Engineer: How does a small protein grip a surface that combines a β-strand, with its backbone hydrogen-bonding groups, and a helical patch mixing greasy and positively charged side chains? That is the problem posed by this IS200/IS605 family transposase from Longimonas sp.

The target, possibly one domain of the protein, is: MPYTRLYYHIVTATYRRYPLITARVEPLLYDALRAKTESVSGRLVRIGGIADHVHLVVALPATLSVAQFTQAAKSGSCYRVRQAMGQDAFRWQSGYGAFTVSPRHMDPLLDYVARQKERHATNRLWTRCEAISEP

The starting minibinder, 65 residues long, is: ERKRLRTFAVSHGGMTVVLTKDDDGFTLEDFLEFLKDMQENLGDPDFDEEIREIIAEVEAAIAAQ

A model of the two together, with the target as the first chain:
């Protein structure tokens, strides 16, 4: 098996950026995303986000495109949340952004993803218009 | 047509951006917002430099629409 270290940072948003990833939704959604990553022999390095989007940092096998993975992960996670909480409980926006990540950039990236939750911890408001980023 | 575009790909320093298939999908403007948030909050000058270069390309793509 060839040695590959293919790291991706994937960003995907909720439908219309509505704050659908509530405290009740988040563990179901994140667990489903982790399970999909593992099911395709990937490794979930970090997951984080706020109520209107998710950052995934994953290692994927060279034989799987980011597009194929992301579609499967979004479809499976949406299904899992809806199965547990009802058909109106969750919907992804179509599409995503994705970046390749060099190993030297992994530590600052992982810190950035982790800090998104801490930056919003006292607020727990997680709308796309809240202090995700500050001047 | 630009809006039926299924992929916008930008590659700089190994970074690739993929965009959606429809007008209501994740847009270049959405992506720009996330890139700028990363730039302001990464705290790593070398990584910030790479992000700035991608931001410039995405901004140029938006202007060309």
């Amino acid at each position: 098996m060839p040695y590959t270290r293919l790291y991706y940072h994937i960003v995907t948003a909720t439908y219309r950026r509505y704050p659908l990833i509530t405290a009740r939704v988040e563990p179901l959604l994140y667990d489903a995303l982790r399970a999909k990553t593992e099911s395709v022999s990937g490794r979930l390095v970090r997951i984080g986000g706020i109520a209107d989007h998710v950052h995934l940092v994953v290692a994927l096998p060279a034989t799987l495109s980011v597009a194929q993975f992301t579609q499967a992960a979004k479809s499976g996670s949406c299904y899992r949340v809806r199965q547990a909480m009802g058909q109106d409980a969750f919907r992804w926006q179509s599409g995503y952004g994705a970046f390749t990540v060099s190993p030297r950039h992994m530590d600052p990236l992982l810190d950035y993803v982790a800090r998104q939750k801490e930056r919003h911890a006292t607020n727990r408001l997680w709308t796309r218009c809240e202090a995700i980023s500050e001047p | 047509e630009r809006k039926r575009l299924r992929t916008f790909a930008v590659s700089h320093g190994g970074m690739t951006v993929v965009l959606t298939k429809d007008d209501d999908g994740f847009t270049l403007e959405d992506f720009l917002e996330f890139l700028k948030d990363m730039q302001e909050n990464l705290g790593d000058p070398d990584f910030d430099e790479e992000i700035r270069e991608i931001i410039a390309e995405v901004e140029a793509a938006i202007a060309a629409q």

Analyst: Every structure and binding outcome here comes from computation rather than measurement. At the start, the binder's Met15, Phe31 and Met38 gather around target Phe99. Its first helix reaches target Tyr112, and its second meets target His105, Pro108 and Leu109. Each mutant is compared with the reference, the best design so far.

Engineer: What happens with V17L/F34I?

Analyst: It is predicted to bind more tightly and becomes the reference. Val17, in the binder's second strand, only grazes target Ala98, whereas the longer leucine reaches Phe99. In the first helix, Ile34 keeps the contact with target Val11 but gives up those Phe34 makes with Arg17 and His53. Binder Thr20 gains a backbone hydrogen bond to target Tyr96, although binder Gly14 and Glu50 lose hydrogen bonds. Better packing around Phe99 may help, but neither mutation is isolated.

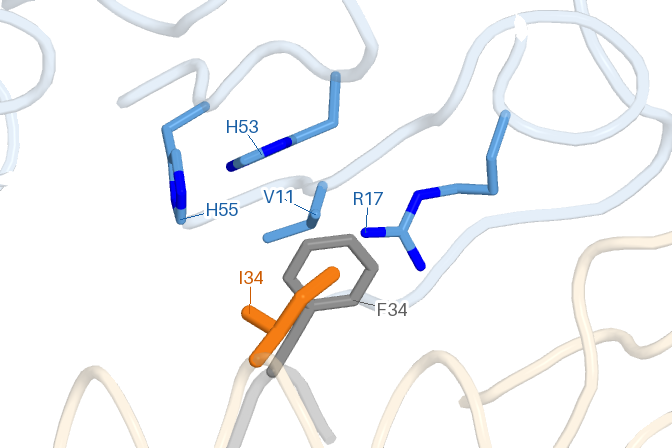
F34I beside target Val11, Arg17, His53 and His55, with the old side chain gray, the new one orange and the target's residues blue. In every panel, a dashed line is a polar contact in that particular model; some don't hold up in repeat predictions, and the text doesn't count them.

Engineer: And D37E/N41E, in the first helix?

Analyst: Predicted affinity is lower. Glu37 keeps the aspartate's hydrogen bond to target Tyr112 and salt bridge to Arg119. Glu41 adds salt bridges to target Arg115 and Arg119, which neutral asparagine cannot form. However, binder Asp22, Asp44 and Phe47 lose contacts with target Ser94, Pro108 and Leu109, respectively. Exposed charge pairs compete with water and may not repay those losses.

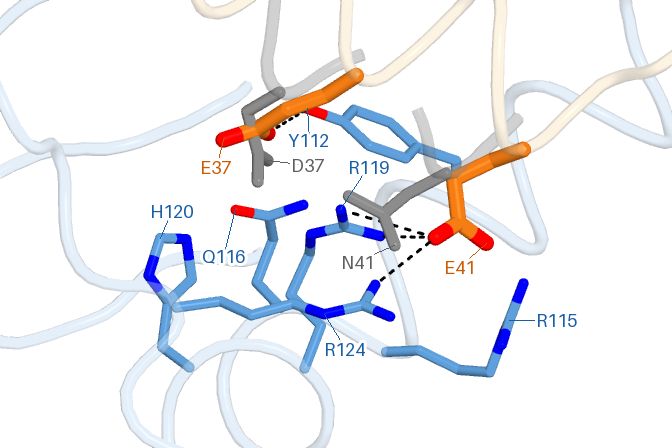
D37E/N41E with target Tyr112, Arg115, Gln116 and Arg119.

Engineer: What about N41D/D46E?

Analyst: The modelled interaction gets weaker. Asp41 retains the asparagine's packing and adds salt bridges to target Arg115 and Arg119. Glu46, in the second helix, pairs with target Arg104 just as the aspartate does. Binder Asp37 and Glu40 also gain interactions with Arg119, but binder Asp44 leaves target Pro108. Again, more charge pairing brings no predicted benefit.

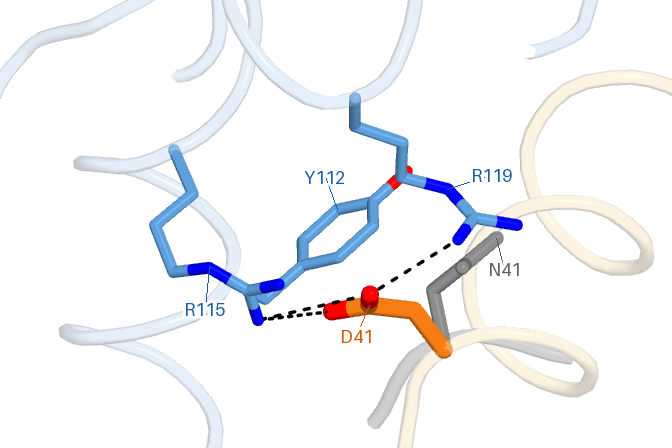
N41D with target Tyr112, Arg115 and Arg119.

Engineer: How does M15S/F47R fare?

Analyst: It is predicted to diminish binding, and no reliable complex emerges. In the reference, binder Met15 rests on target Phe99, and binder Phe47 covers His105, Pro108 and Leu109. Serine is small and polar and arginine is charged, so both substitutions plausibly strip away nonpolar packing. Their shares cannot be separated.

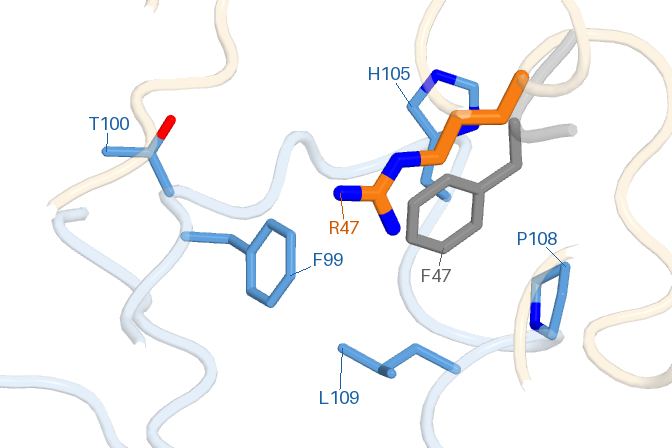
F47R with target Phe99, His105, Pro108 and Leu109.

Engineer: And D46E alone?

Analyst: Predicted affinity is essentially unchanged, and the reference stays. Either acid bridges to target Arg104, while binder Glu50 loses its packing against His105. This tolerance points to N41D as the likelier liability in N41D/D46E.

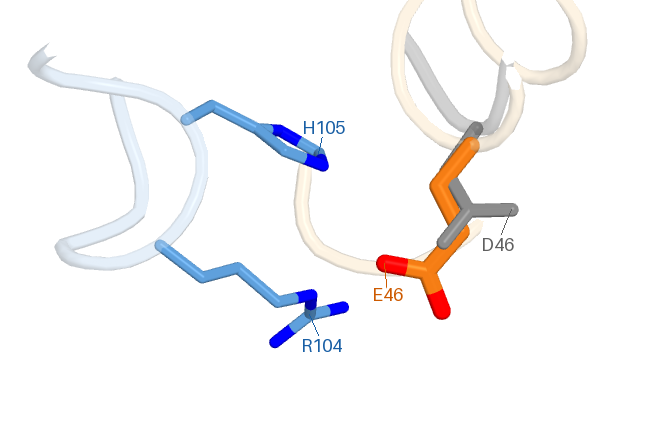
D46E with target Arg104 and His105.

Engineer: What does F26Q/N41M do?

Analyst: The modelled interface deteriorates. Phe26, in a binder loop, lies against target Ala13, Gln93 and Tyr96, while glutamine merely brushes Arg16. Met41 meets target Tyr112 and Arg119 as the asparagine does. The binder shifts, losing contacts with target Ser94, Pro108 and Leu109. The ring may be an anchor, though the methionine could contribute to the shift.

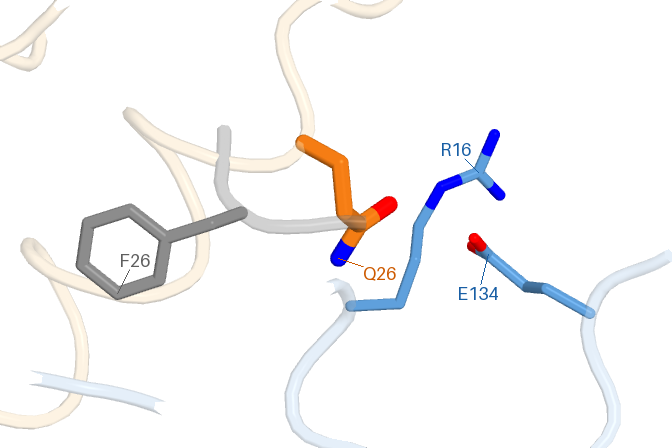
F26Q with target Arg16 and Glu134, the old binder laid onto the new pose.

Engineer: Suppose two aspartates become amides, in D30Q/D37N?

Analyst: That mutant is predicted to bind more weakly. Binder Asp30 loses its salt bridge to target Arg17, and the glutamine only skims Arg17 and Gln93. Asn37 preserves the hydrogen bond and packing with target Tyr112 but drops the bridge to Arg119. At least one of these charges seems useful in this setting.

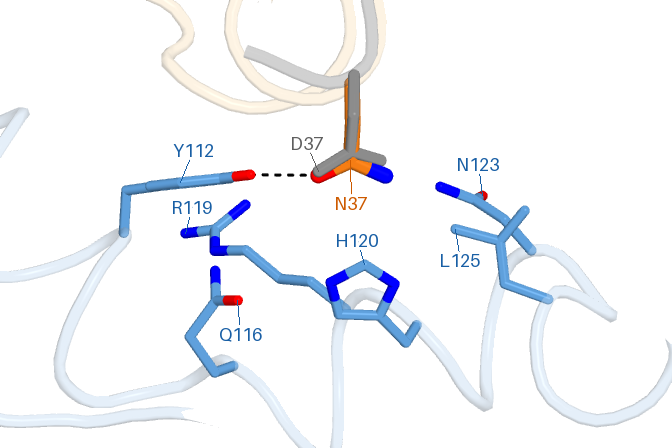
D37N with target Tyr112, Gln116, Arg119 and His120.

Engineer: What comes of T20V/F47Y?

Analyst: The modelled interface improves, making this the reference. Valine replaces the threonine hydroxyl with a methyl on the binder's strand, keeping the backbone bond and packing with target Tyr96 while adding contact with Gly95. Tyr47 covers the same target residues as phenylalanine: His105, Pro108 and Leu109. Snugger strand packing could explain the gain, but the tyrosine may share the credit.

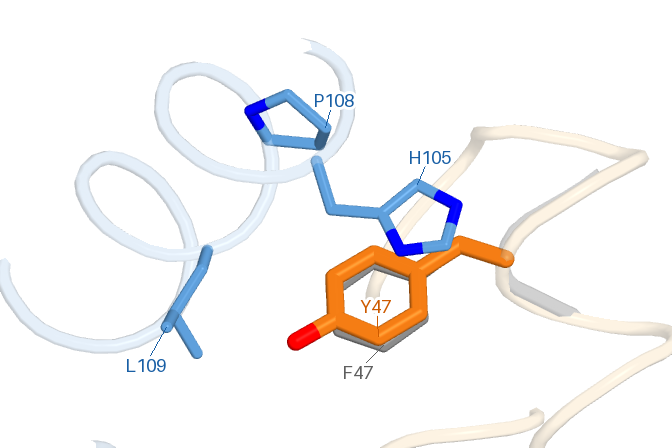
F47Y with target His105, Pro108 and Leu109.

Engineer: And L17Y/F31Y?

Analyst: Predicted affinity is far lower. Binder Leu17 sits against target Phe99, but tyrosine there contacts Tyr8 and Val66 instead. Tyr31 retains the phenylalanine's contacts with target Gly97 and Phe99. Binder Thr16 and Val18 lose their backbone bonds to target Thr100 and Ala98, despite new contacts from binder Glu50 and Ile54. Extra bulk or a poorly accommodated hydroxyl probably pries the strands apart.

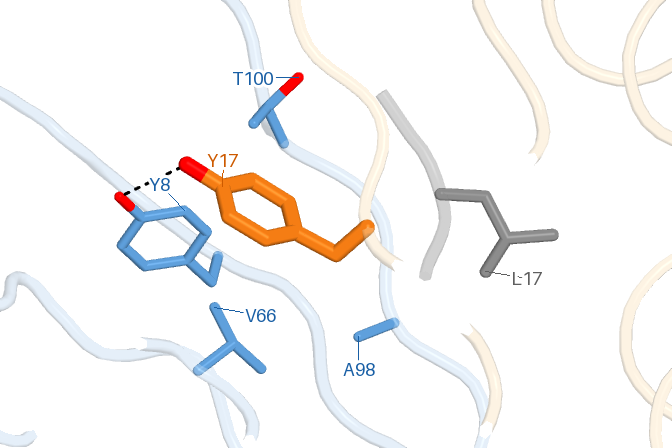
L17Y with target Tyr8, Val66, Ala98 and Thr100, the old binder laid onto the new pose.

Engineer: How about V18L/D37Q?

Analyst: The modelled interaction gets much weaker. Binder Val18 pairs through its backbone with target Ala98, whereas Leu18 lacks that bond and only skirts Tyr96 and Gly97. Valine's β-branching favors strands, which may matter here. Gln37 still bonds to target Tyr112 and reaches Leu125, but forfeits the Arg119 salt bridge, although binder Asn41 now hydrogen-bonds to that arginine.

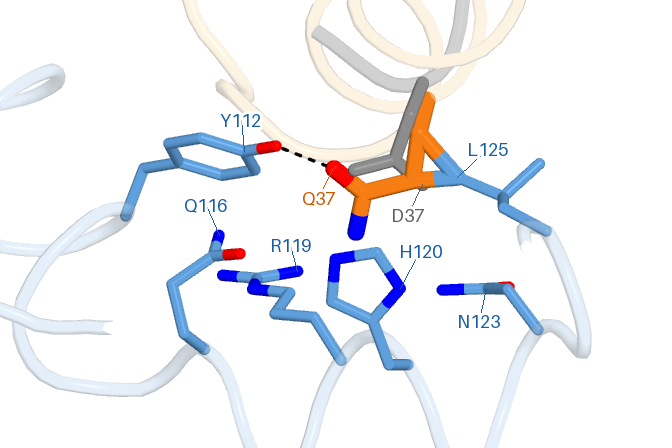
D37Q with target Tyr112, Gln116, Arg119 and Leu125.

Engineer: What is the result for D22N/I34R?

Analyst: It is predicted to diminish binding sharply, leaving no dependable pose. In the reference, binder Asp22 hydrogen-bonds from its loop to target Gln93, and binder Ile34 touches Val11. Arginine would bring a long cation to that nonpolar spot, near target Arg17. That is a plausible problem, but the loop mutation may matter too.

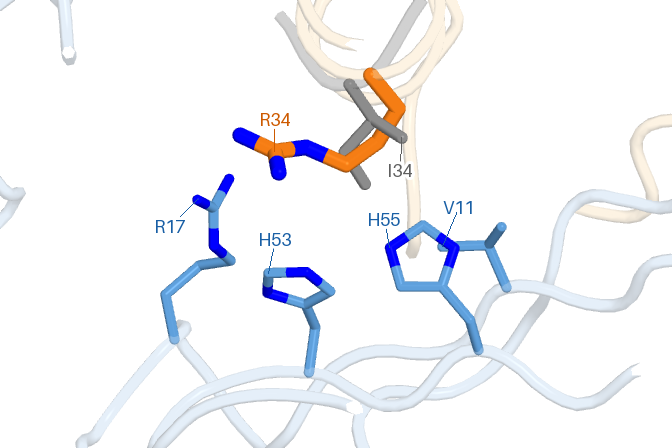
I34R with target Val11, Arg17, His53 and His55.

Engineer: And L5H/I51L?

Analyst: The modelled interaction stays about level, so neither is kept. Histidine gives up the contact between binder Leu5 and target Ser94. In the second helix, Ile51 has no lasting target contact and leucine only just reaches Phe99. Binder Leu42 gains packing against target Pro108. Both mutated positions look peripheral, unless their effects cancel.

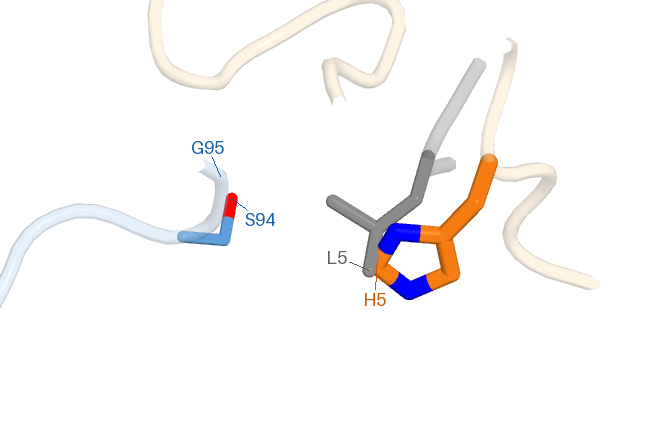
L5H with target Ser94 and Gly95.

Engineer: What does I34T/L42I give?

Analyst: This pair is predicted to boost binding and becomes the reference. In the loop after the first helix, Ile42 contacts target Pro108 as well as Tyr112, where leucine meets only Tyr112. Thr34 loosens the isoleucine's contact with target Val11 and lightly touches His55 and Tyr112, while binder Phe31 picks up Val11. Yet binder Asp30 loses its salt bridge, and binder Tyr47 leaves Pro108 and Leu109. These mixed changes do not clearly explain the gain.

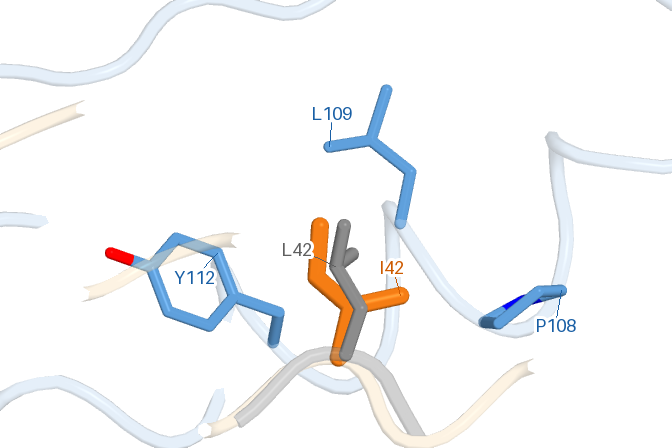
L42I with target Pro108, Leu109 and Tyr112.

Engineer: What about V18A/I42Q?

Analyst: It is predicted to bind far more weakly, with no trustworthy placement on the target. Alanine could still make the backbone bond from binder position 18 to target Ala98, but favors strands less than valine. Glutamine puts a polar amide where Ile42 meets target Pro108 and Tyr112. Either could undermine the complex.

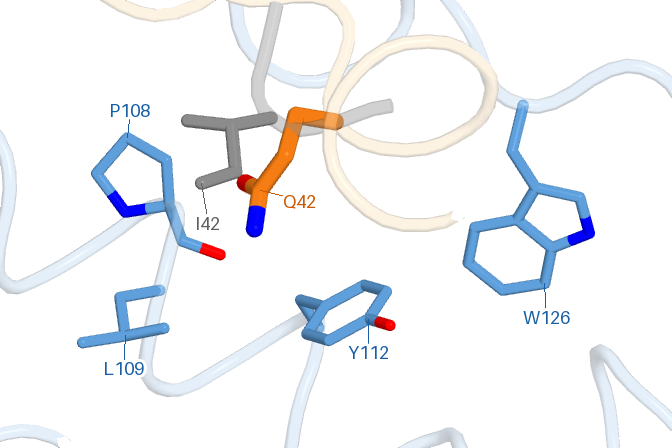
I42Q with target Pro108, Leu109, Tyr112 and Trp126.

Engineer: And T16N/D37F?

Analyst: The modelled interface deteriorates severely, and the binder's position becomes uncertain. In the reference, binder Thr16 lies against target Thr100 and bonds to it through the backbone; asparagine is a poorer strand former. Phenylalanine can supply neither the hydrogen bond from binder Asp37 to target Tyr112 nor its salt bridge to Arg119. Both ends of the argument are plausible, and neither is tested alone.

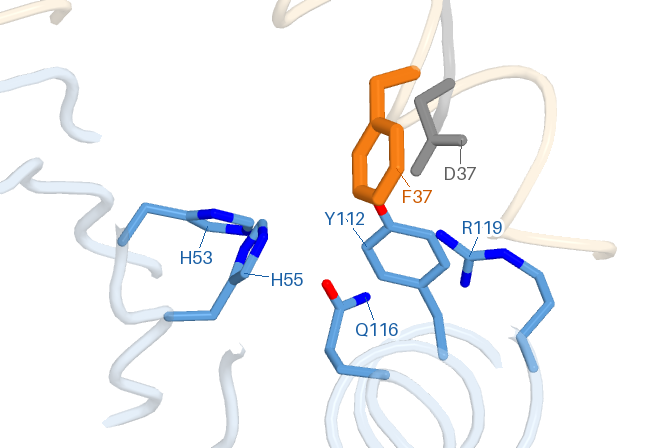
D37F with target His55, Tyr112, Gln116 and Arg119, the mutant laid onto the earlier design's pose.

Engineer: How does L19I do?

Analyst: Predicted affinity is higher, and the mutation is carried forward. Both side chains make only glancing contact with target Tyr96 and Gly97, so the benefit appears indirect. Binder Val20, Thr34 and Tyr47 gain packing with target Gly95, Val11 and Leu109, respectively, while binder Thr16 loses some against Thr100. The β-branched isoleucine may steady the binder's strand.

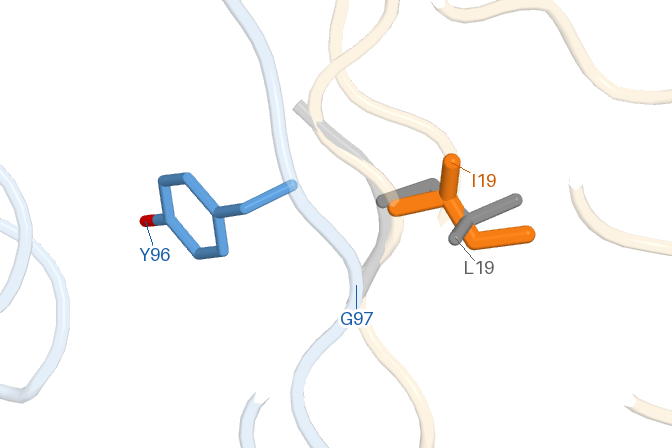
L19I with target Tyr96 and Gly97.

Engineer: What happens with R4E/T34I?

Analyst: The modelled interaction gets far weaker. Neither arginine nor glutamate at binder position 4 holds a target contact, and Ile34 meets target Val11 as threonine does. Binder Asp30 regains its bridge to target Arg17, but binder Val20 loses Gly95 and binder Asp46 loses a hydrogen bond to His105. These contacts hardly explain so large a drop. Earlier references carry Ile34, so the charge reversal is a suspect, though unproven.

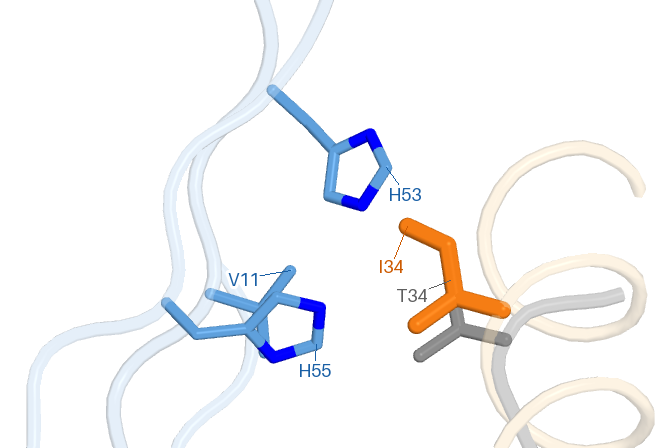
T34I with target Val11, His53 and His55.

Engineer: Which design comes out best overall?

Analyst: The reference established by L19I, which is predicted to bind far more tightly than the start and has a confidently modelled interface. It carries V17L/L19I/T20V/F34T/L42I/F47Y.

Its sequence is: ERKRLRTFAVSHGGMTLVIVKDDDGFTLEDFLETLKDMQENIGDPDYDEEIREIIAEVEAAIAAQ

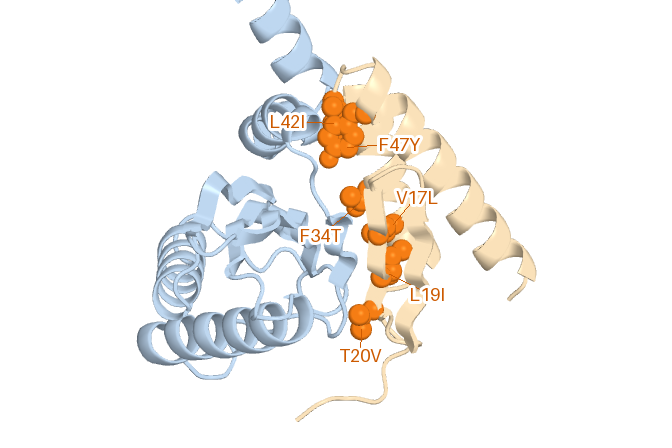
The final complex, with the target pale blue, the binder pale orange and side chains that differ from the start as orange spheres.

Engineer: So what does this target want from a binder?

Analyst: The predictions favor a well-paired strand, with binder Thr16, Val18 and Val20 bonding through their backbones to target Thr100, Ala98 and Tyr96. β-branched residues suit those positions and position 19. Target Phe99 is best surrounded by nonpolar side chains, here binder Met15, Leu17, Phe31, Leu35 and Met38, with Phe26 covering Ala13 and Tyr96 and the compact Thr34 beside Val11.

On the target's helical patch, they favor binder Ile42 against Pro108 and Tyr112, and an aromatic residue at binder position 47 against His105, Pro108 and Leu109. Polar contacts come from binder Asp37 bonding to Tyr112 and an acid at binder position 46 pairing with Arg104, while position 41 does best as neutral asparagine.

They disfavor bulk that disrupts strand pairing, polar or charged replacements at the hydrophobic anchors 15, 26, 42 and 47, and an extra acid at 41 merely because arginines are nearby. Most of these preferences rest on paired mutations, so they are firmer as a pattern than as rules for single residues.